# Designing a minibinder for ferrochelatase

How can a small protein cover an oily surface while satisfying the charged and polar groups around it? This site on ferrochelatase combines helices rich in leucine, isoleucine and valine with a run of basic residues and neighboring loops. All structures and binding effects described here are computed, and none has been measured.

Target sequence: MEFELQIIKWRVLVFFYMANRGVLMINVGTPDEPTVESVRSYLREFLLDPDVIDAPYLIRQLLVRGIILRVRPRKVAPLYKKIWMEEGSPLRVYSERIADSVSATLNDIKIEHAMRYGNPSIKDGLQKLMDSGVNELLLLPMFPHHAQATTETALKHAYKELKDLDWQPDVIEMGNFQTDDNYINPLASSIEPHLDDDTHLLFSYHGLPVSHVKRVDRSKNHCQKVDNCCSISCDANELCYGHHCMETSIAVSKKLGLPSDRWSISFQSRLGPVKWLTPSTSDMVRTLVERGVRKLAIVAPAFLADGLETLEELDIGIREEFEEHGGQRLTVIKCLNDNPDWIAGLTDMVEQKFSPSVPA

Starting binder, 76 residues: PDFDLDRPDPDFNRRLYFYLMDVGRERGDDDFIEYLEDRKEENGYYFELDELFFALNAYDPRYLEDFAFFLLDWFQ

Each candidate makes substitutions in the working design, the best binder so far. They carry forward only if the candidate improves on it.

## The hydrophobic face and its borders

What does E48D/F53W do? The binder's loop residue E48 forms a salt bridge with target K75, while its F53, in helix 3, lies against target I53, L63, V64 and I68.

Result: The pair is strongly disfavored by the calculation, and no reliable binding arrangement emerges. Aspartate may fall short of the lysine, or tryptophan may be too bulky; the effects cannot be separated.

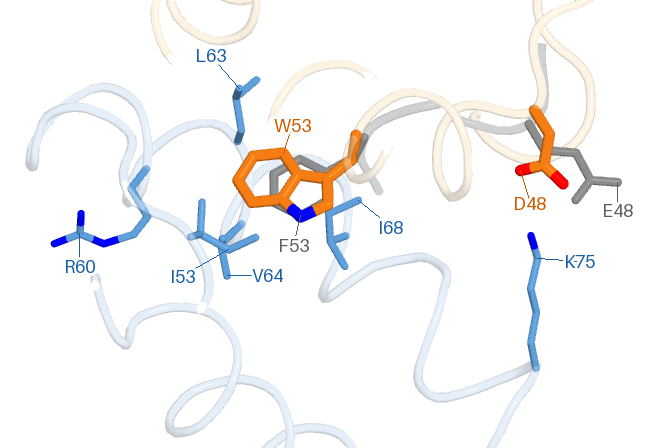
E48D/F53W with target I53, L63, V64, I68 and K75, showing old side chains in gray, new ones in orange and target residues in blue. Only one of the repeated predictions is pictured each time, with dashes for its possible hydrogen bonds; the text goes by what most predictions agree on, which may be fewer bonds.

How does L49F/L64V fare? Binder L49, in helix 3, touches target I67, and binder L64, in helix 4, meets target A55 and L63.

Result: The predicted effect is strongly negative. The binder's placement becomes uncertain, so crowding by the ring and a gap left by valine are only possibilities.

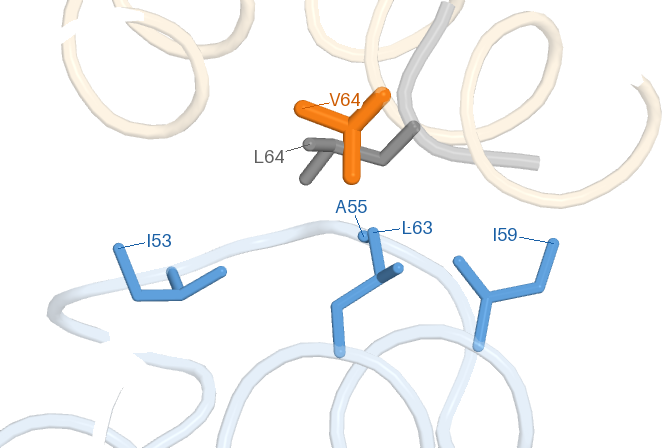
L64V beside target I53, A55, I59 and L63.

What follows from F54T/L71V? Binder F54, in helix 3, contacts target L47, R72 and L271, while binder L71, in helix 4, rests on target I67.

Result: This candidate is predicted to be very harmful to binding and cannot be placed with confidence. Both substitutions remove nonpolar surface, which may be the cause.

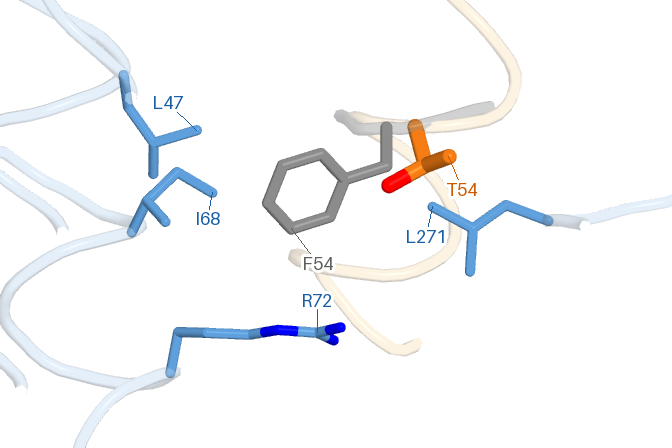
F54T, overlaid on the earlier design's pose, with target L47, I68, R72 and L271.

What happens with L5G? This binder loop leucine lies against target I67 and R70.

Result: The calculation strongly disfavors it and yields no dependable complex. Glycine removes the side chain and frees the backbone, so the loop plausibly loses both packing and order.

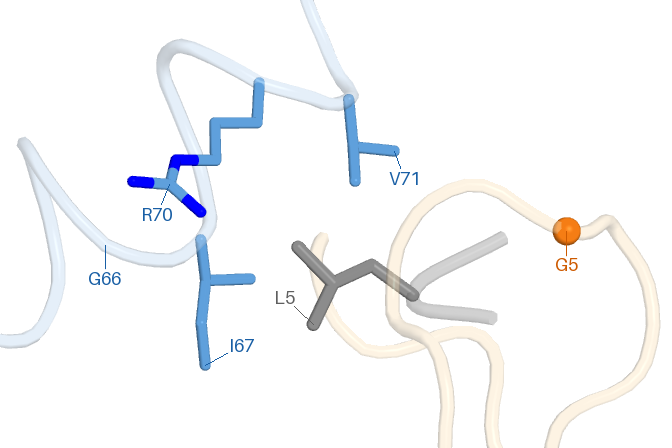
L5G, superimposed on the earlier design's pose, near target G66, I67, R70 and V71.

What is the effect of F53V? The binder's phenylalanine spans target I53, L63, V64 and I68.

Result: F53V is predicted to be helpful and enters the working design. Valine touches just L63 and I68 on the target. Binder D50 gains packing against target I68 and loses it against K75, and binder L5 leaves target I67. A smaller side chain may let helix 3 settle more comfortably, even though it touches less.

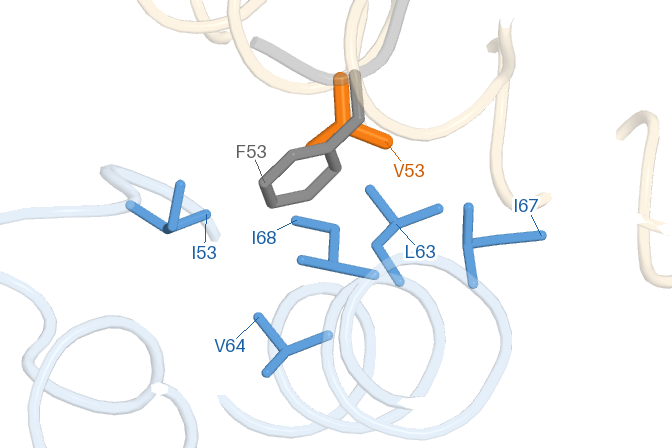
F53V among target I53, L63, V64, I67 and I68.

How does V53F/N57L compare? Binder V53 meets target L63 and I68. One turn along, binder N57 touches target I53 and hydrogen-bonds to the backbone of target V52 and D54.

Result: The predicted effect is large and negative, with no trustworthy placement of the binder. Leucine's side chain cannot make those hydrogen bonds, and the ring restores bulk, so either could contribute.

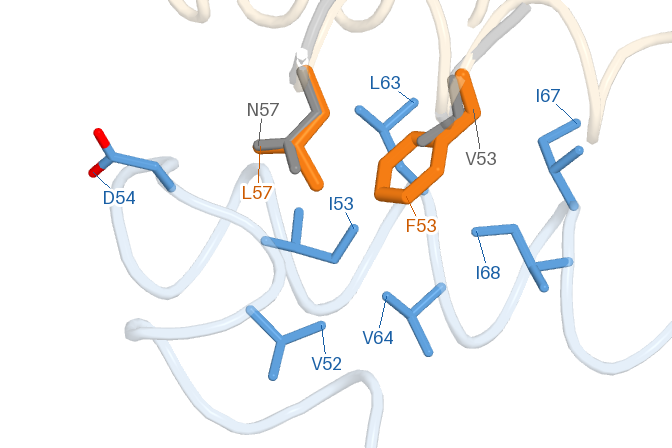
V53F/N57L, overlaid on the earlier design's pose, with target V52, I53, D54, L63 and I68.

## Outlying positions and the contact helices

What does D2E/D60N do? Both aspartates sit in binder loops, without lasting contact with the target.

Result: The pair is favored by the calculation, and both substitutions are kept. Neither new residue engages the target steadily, so contacts do not explain the gain.

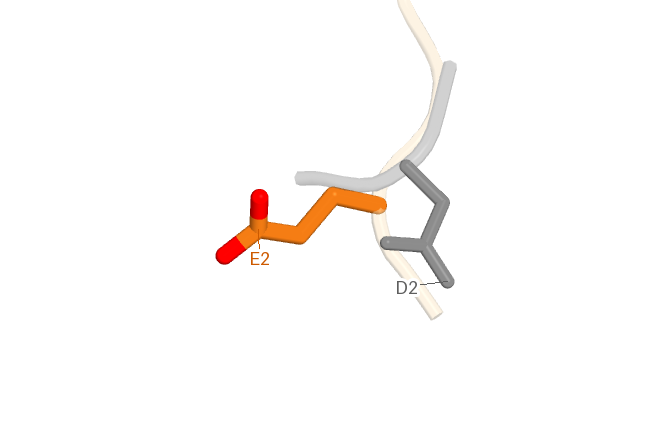
D2E, with no target residue near enough to be drawn.

What comes of D11E/V53F? Binder D11, in helix 1, has no regular partner on the target, while binder V53 sits against target L63 and I68.

Result: The combination is predicted to be very harmful. Binder E11 stays unengaged, and the ring adds target I53 and V64. Binder D31 and Y59 pick up target K275, but binder D50 and F54 both lose target I68, and F54 also loses target I53. The ring may displace its neighbors.

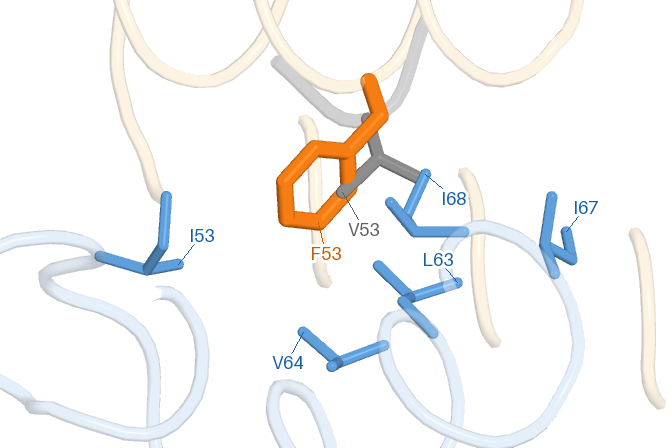
V53F with target I53, L63, V64, I67 and I68.

And what does V53F do alone, replacing the same valine against target L63 and I68?

Result: It is strongly disfavored by the calculation. The ring again reaches target I53 and V64, while binder D50 loses target I68, binder F54 loses target I53, and binder N57 loses its hydrogen bond to target D54. Phenylalanine alone is thus enough for a large penalty, probably because it makes its contacts at the expense of the surrounding helix.

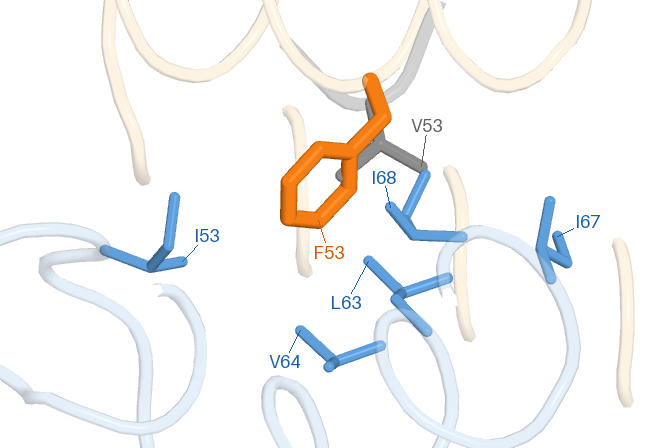
V53F amid target I53, L63, V64, I67 and I68.

How does E65K/D73E fare in helix 4? Binder E65 currently touches target P56, and binder D73 has no consistent target contact.

Result: The predicted effect is positive, and both substitutions join the working design. Binder K65 lies against target I59, while binder E73 remains unengaged. Lysine's long hydrocarbon stem may suit the isoleucine, although neither substitution is tested alone.

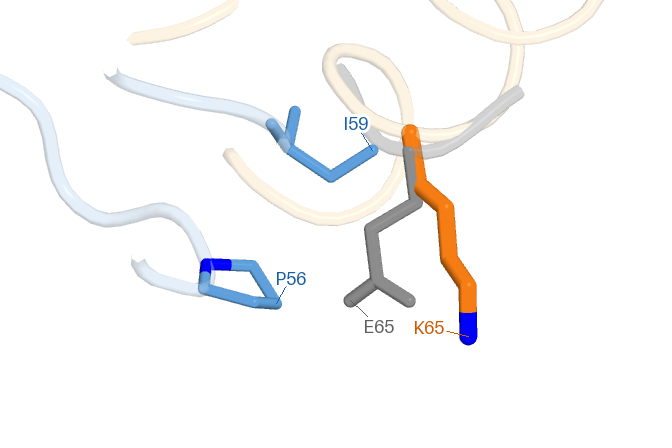
E65K next to target P56 and I59.

What happens with D31P/L64P? Binder D31, in helix 2, now has no stable target partner, while binder L64 contacts target A55 and L63.

Result: The calculation strongly disfavors the pair. Binder P31 finds no partner, binder P64 keeps only target A55, and binder A68 loses target L63. Proline lacks the backbone hydrogen that helices use for bonding, so distortion of either helix may add to the lost packing.

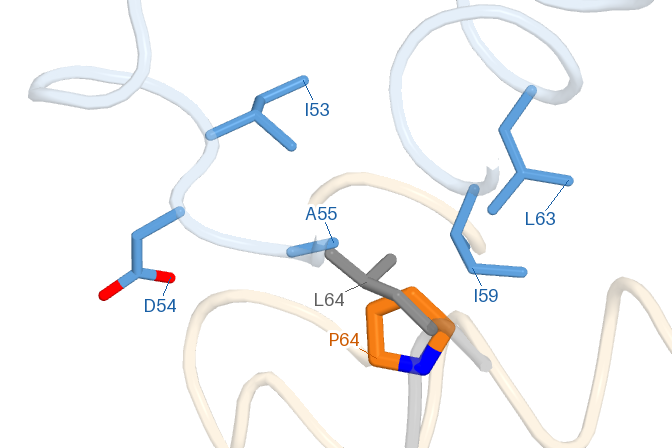
L64P with target I53, D54, A55, I59 and L63.

## The basic patch and the target's loops

What does D50I do? This aspartate in binder helix 3 lies against target I68, R72 and K75, forming salt bridges with the arginine and lysine.

Result: D50I is predicted to be very harmful. Isoleucine touches target I68, V71 and R72 but cannot pair with a charge. Binder D6 gains a salt bridge to target K75, and binder Y35 and R39 reach target V274 and P273, respectively. These additions apparently cannot replace a well-placed carboxylate.

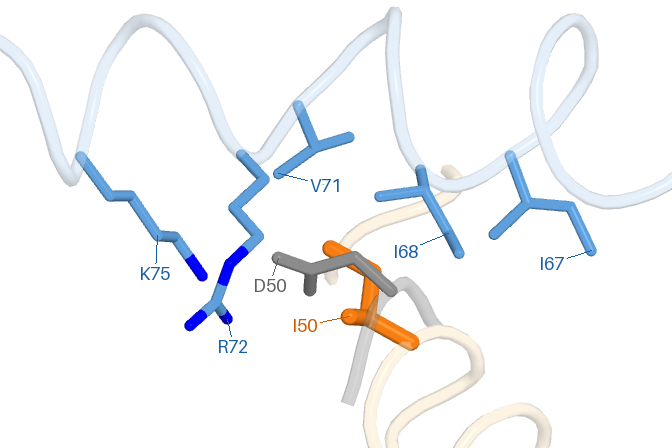
D50I facing target I67, I68, V71, R72 and K75.

How does Y59I/L64V compare? Binder Y59, in helix 3, covers target loop residues P273 and V274, and binder L64 meets target A55 and L63.

Result: A strongly negative effect is predicted. The new isoleucine retains only target V274, and the valine only target A55. Binder Y35 gains target V274, but binder L71 and L72 part from target I67 and L62. The shorter side chains may lack the necessary reach, though their shares of the penalty are unknown.

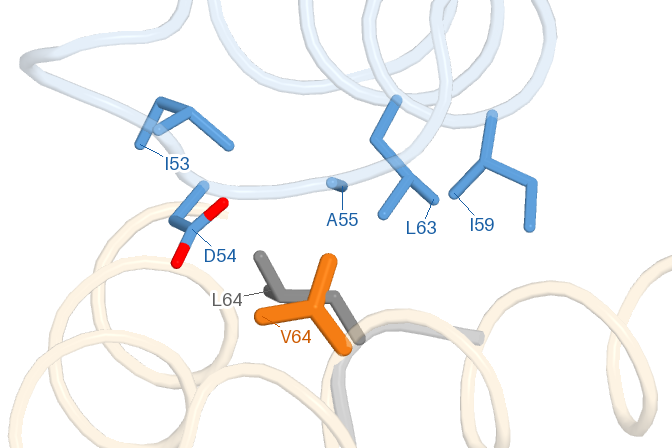
L64V near target I53, D54, A55, I59 and L63.

## Along the target's helical surface

What follows from G24A/V53F? Binder G24, in helix 1, makes no sustained target contact, and binder V53 touches target L63 and I68.

Result: This candidate is disfavored by the calculation. Alanine stays unengaged and the ring adds target I53 and V64, while binder D50 again loses target I68 and binder F54 loses target I53. The penalty is smaller than for V53F alone, but the working design has changed since then, so G24A cannot be credited.

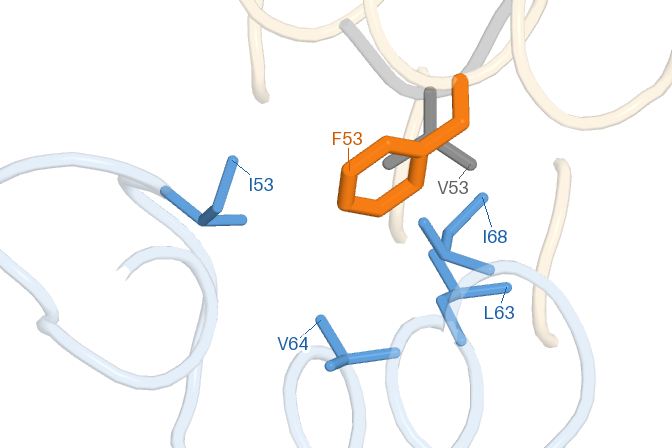
V53F against target I53, L63, V64 and I68.

What is the effect of L5F? The binder's loop leucine now contacts target I67, R70 and V71.

Result: L5F is predicted to be harmless but brings no clear gain, so leucine stays. The ring keeps target I67 and R70 and loses V71. Taken with the glycine result, this suggests that the position needs a sizable nonpolar group but tolerates different shapes.

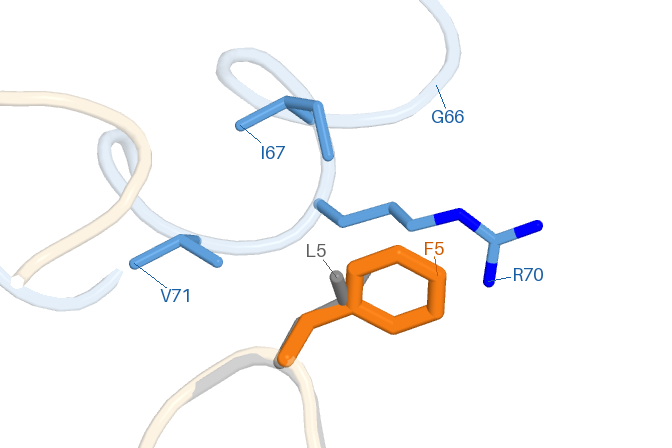
L5F beside target G66, I67, R70 and V71.

What does N57V do? The binder's asparagine touches target I53 and hydrogen-bonds to the backbone of target V52 and D54.

Result: The predicted effect is strongly negative. Valine contacts target I53, R60 and V64, but the hydrogen bonds disappear. Packing shifts elsewhere too: binder V53 gains target I67, for example, while binder F54 and L64 lose target I53 and A55. The amide probably both positions the helix and satisfies polar backbone groups, which valine cannot do.

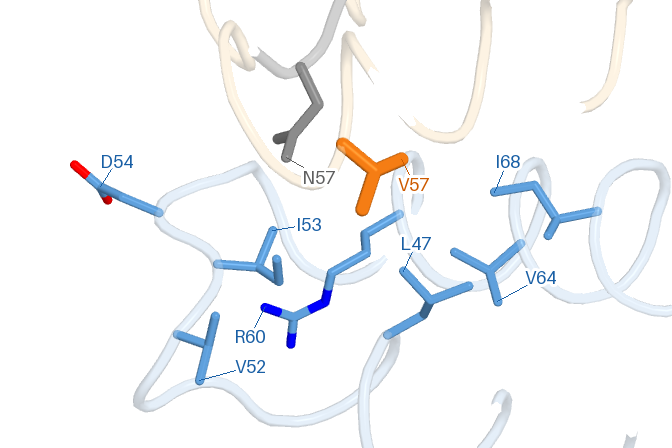
N57V with target V52, I53, D54, R60 and V64.

How does K65F fare? This lysine in binder helix 4 rests against target I59.

Result: K65F is predicted to be harmful. The ring touches target P56 and I59, but binder A68 loses target L63 and binder L71 loses target I67. Its bulk may nudge the rest of helix 4 away from the surface.

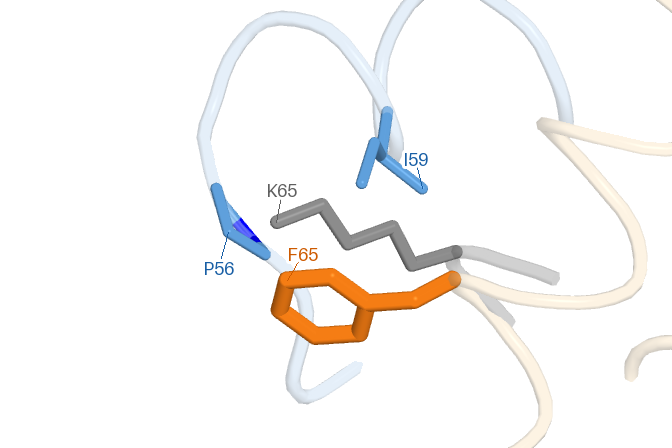
K65F alongside target P56 and I59.

## The whole interface

The best design overall carries D2E/F53V/D60N/E65K/D73E. The calculation strongly favors it over the starting binder, and its interface is predicted with confidence.

Final binder: PEFDLDRPDPDFNRRLYFYLMDVGRERGDDDFIEYLEDRKEENGYYFELDELVFALNAYNPRYLKDFAFFLLEWFQ

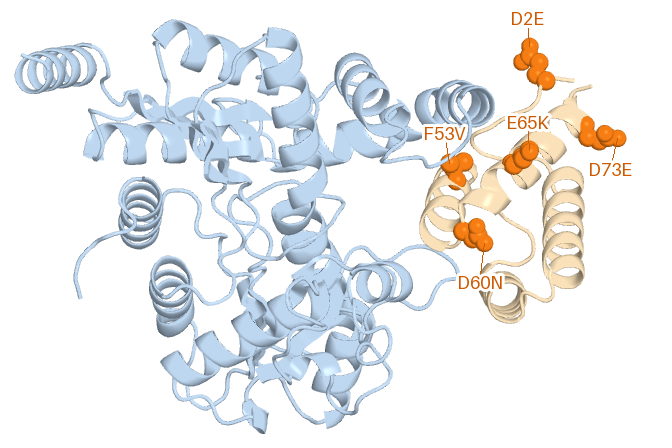
The final complex, with the target in pale blue, the binder in pale orange and side chains that differ from the start as orange spheres.

The predictions favor a closely fitted nonpolar surface on binder helices 3 and 4. Compact V53 covers target L63 and I68, apparently leaving room for binder F54 to reach target L47, I53, I68, R72 and L271. Binder L49, L64, F67, A68, L71 and L72 extend the hydrophobic face. At its margins, the favored binder has a substantial nonpolar residue at position 5, tyrosine at 59 against target P273 and V274, and lysine at 65 beside target I59.

They also favor specific polar partners: binder D50 for target R72 and K75, and binder N57 for the backbone of target V52 and D54. Binder D6 and E48 add salt bridges along the same basic patch.

On these predictions, the changes to avoid in the binder are phenylalanine at 53 or 65, glycine at 5, and nonpolar replacements at 50 or 57. Smaller side chains at 54, 59, 64 or 71 and prolines in the helices are also suspect, although that evidence comes only from paired substitutions.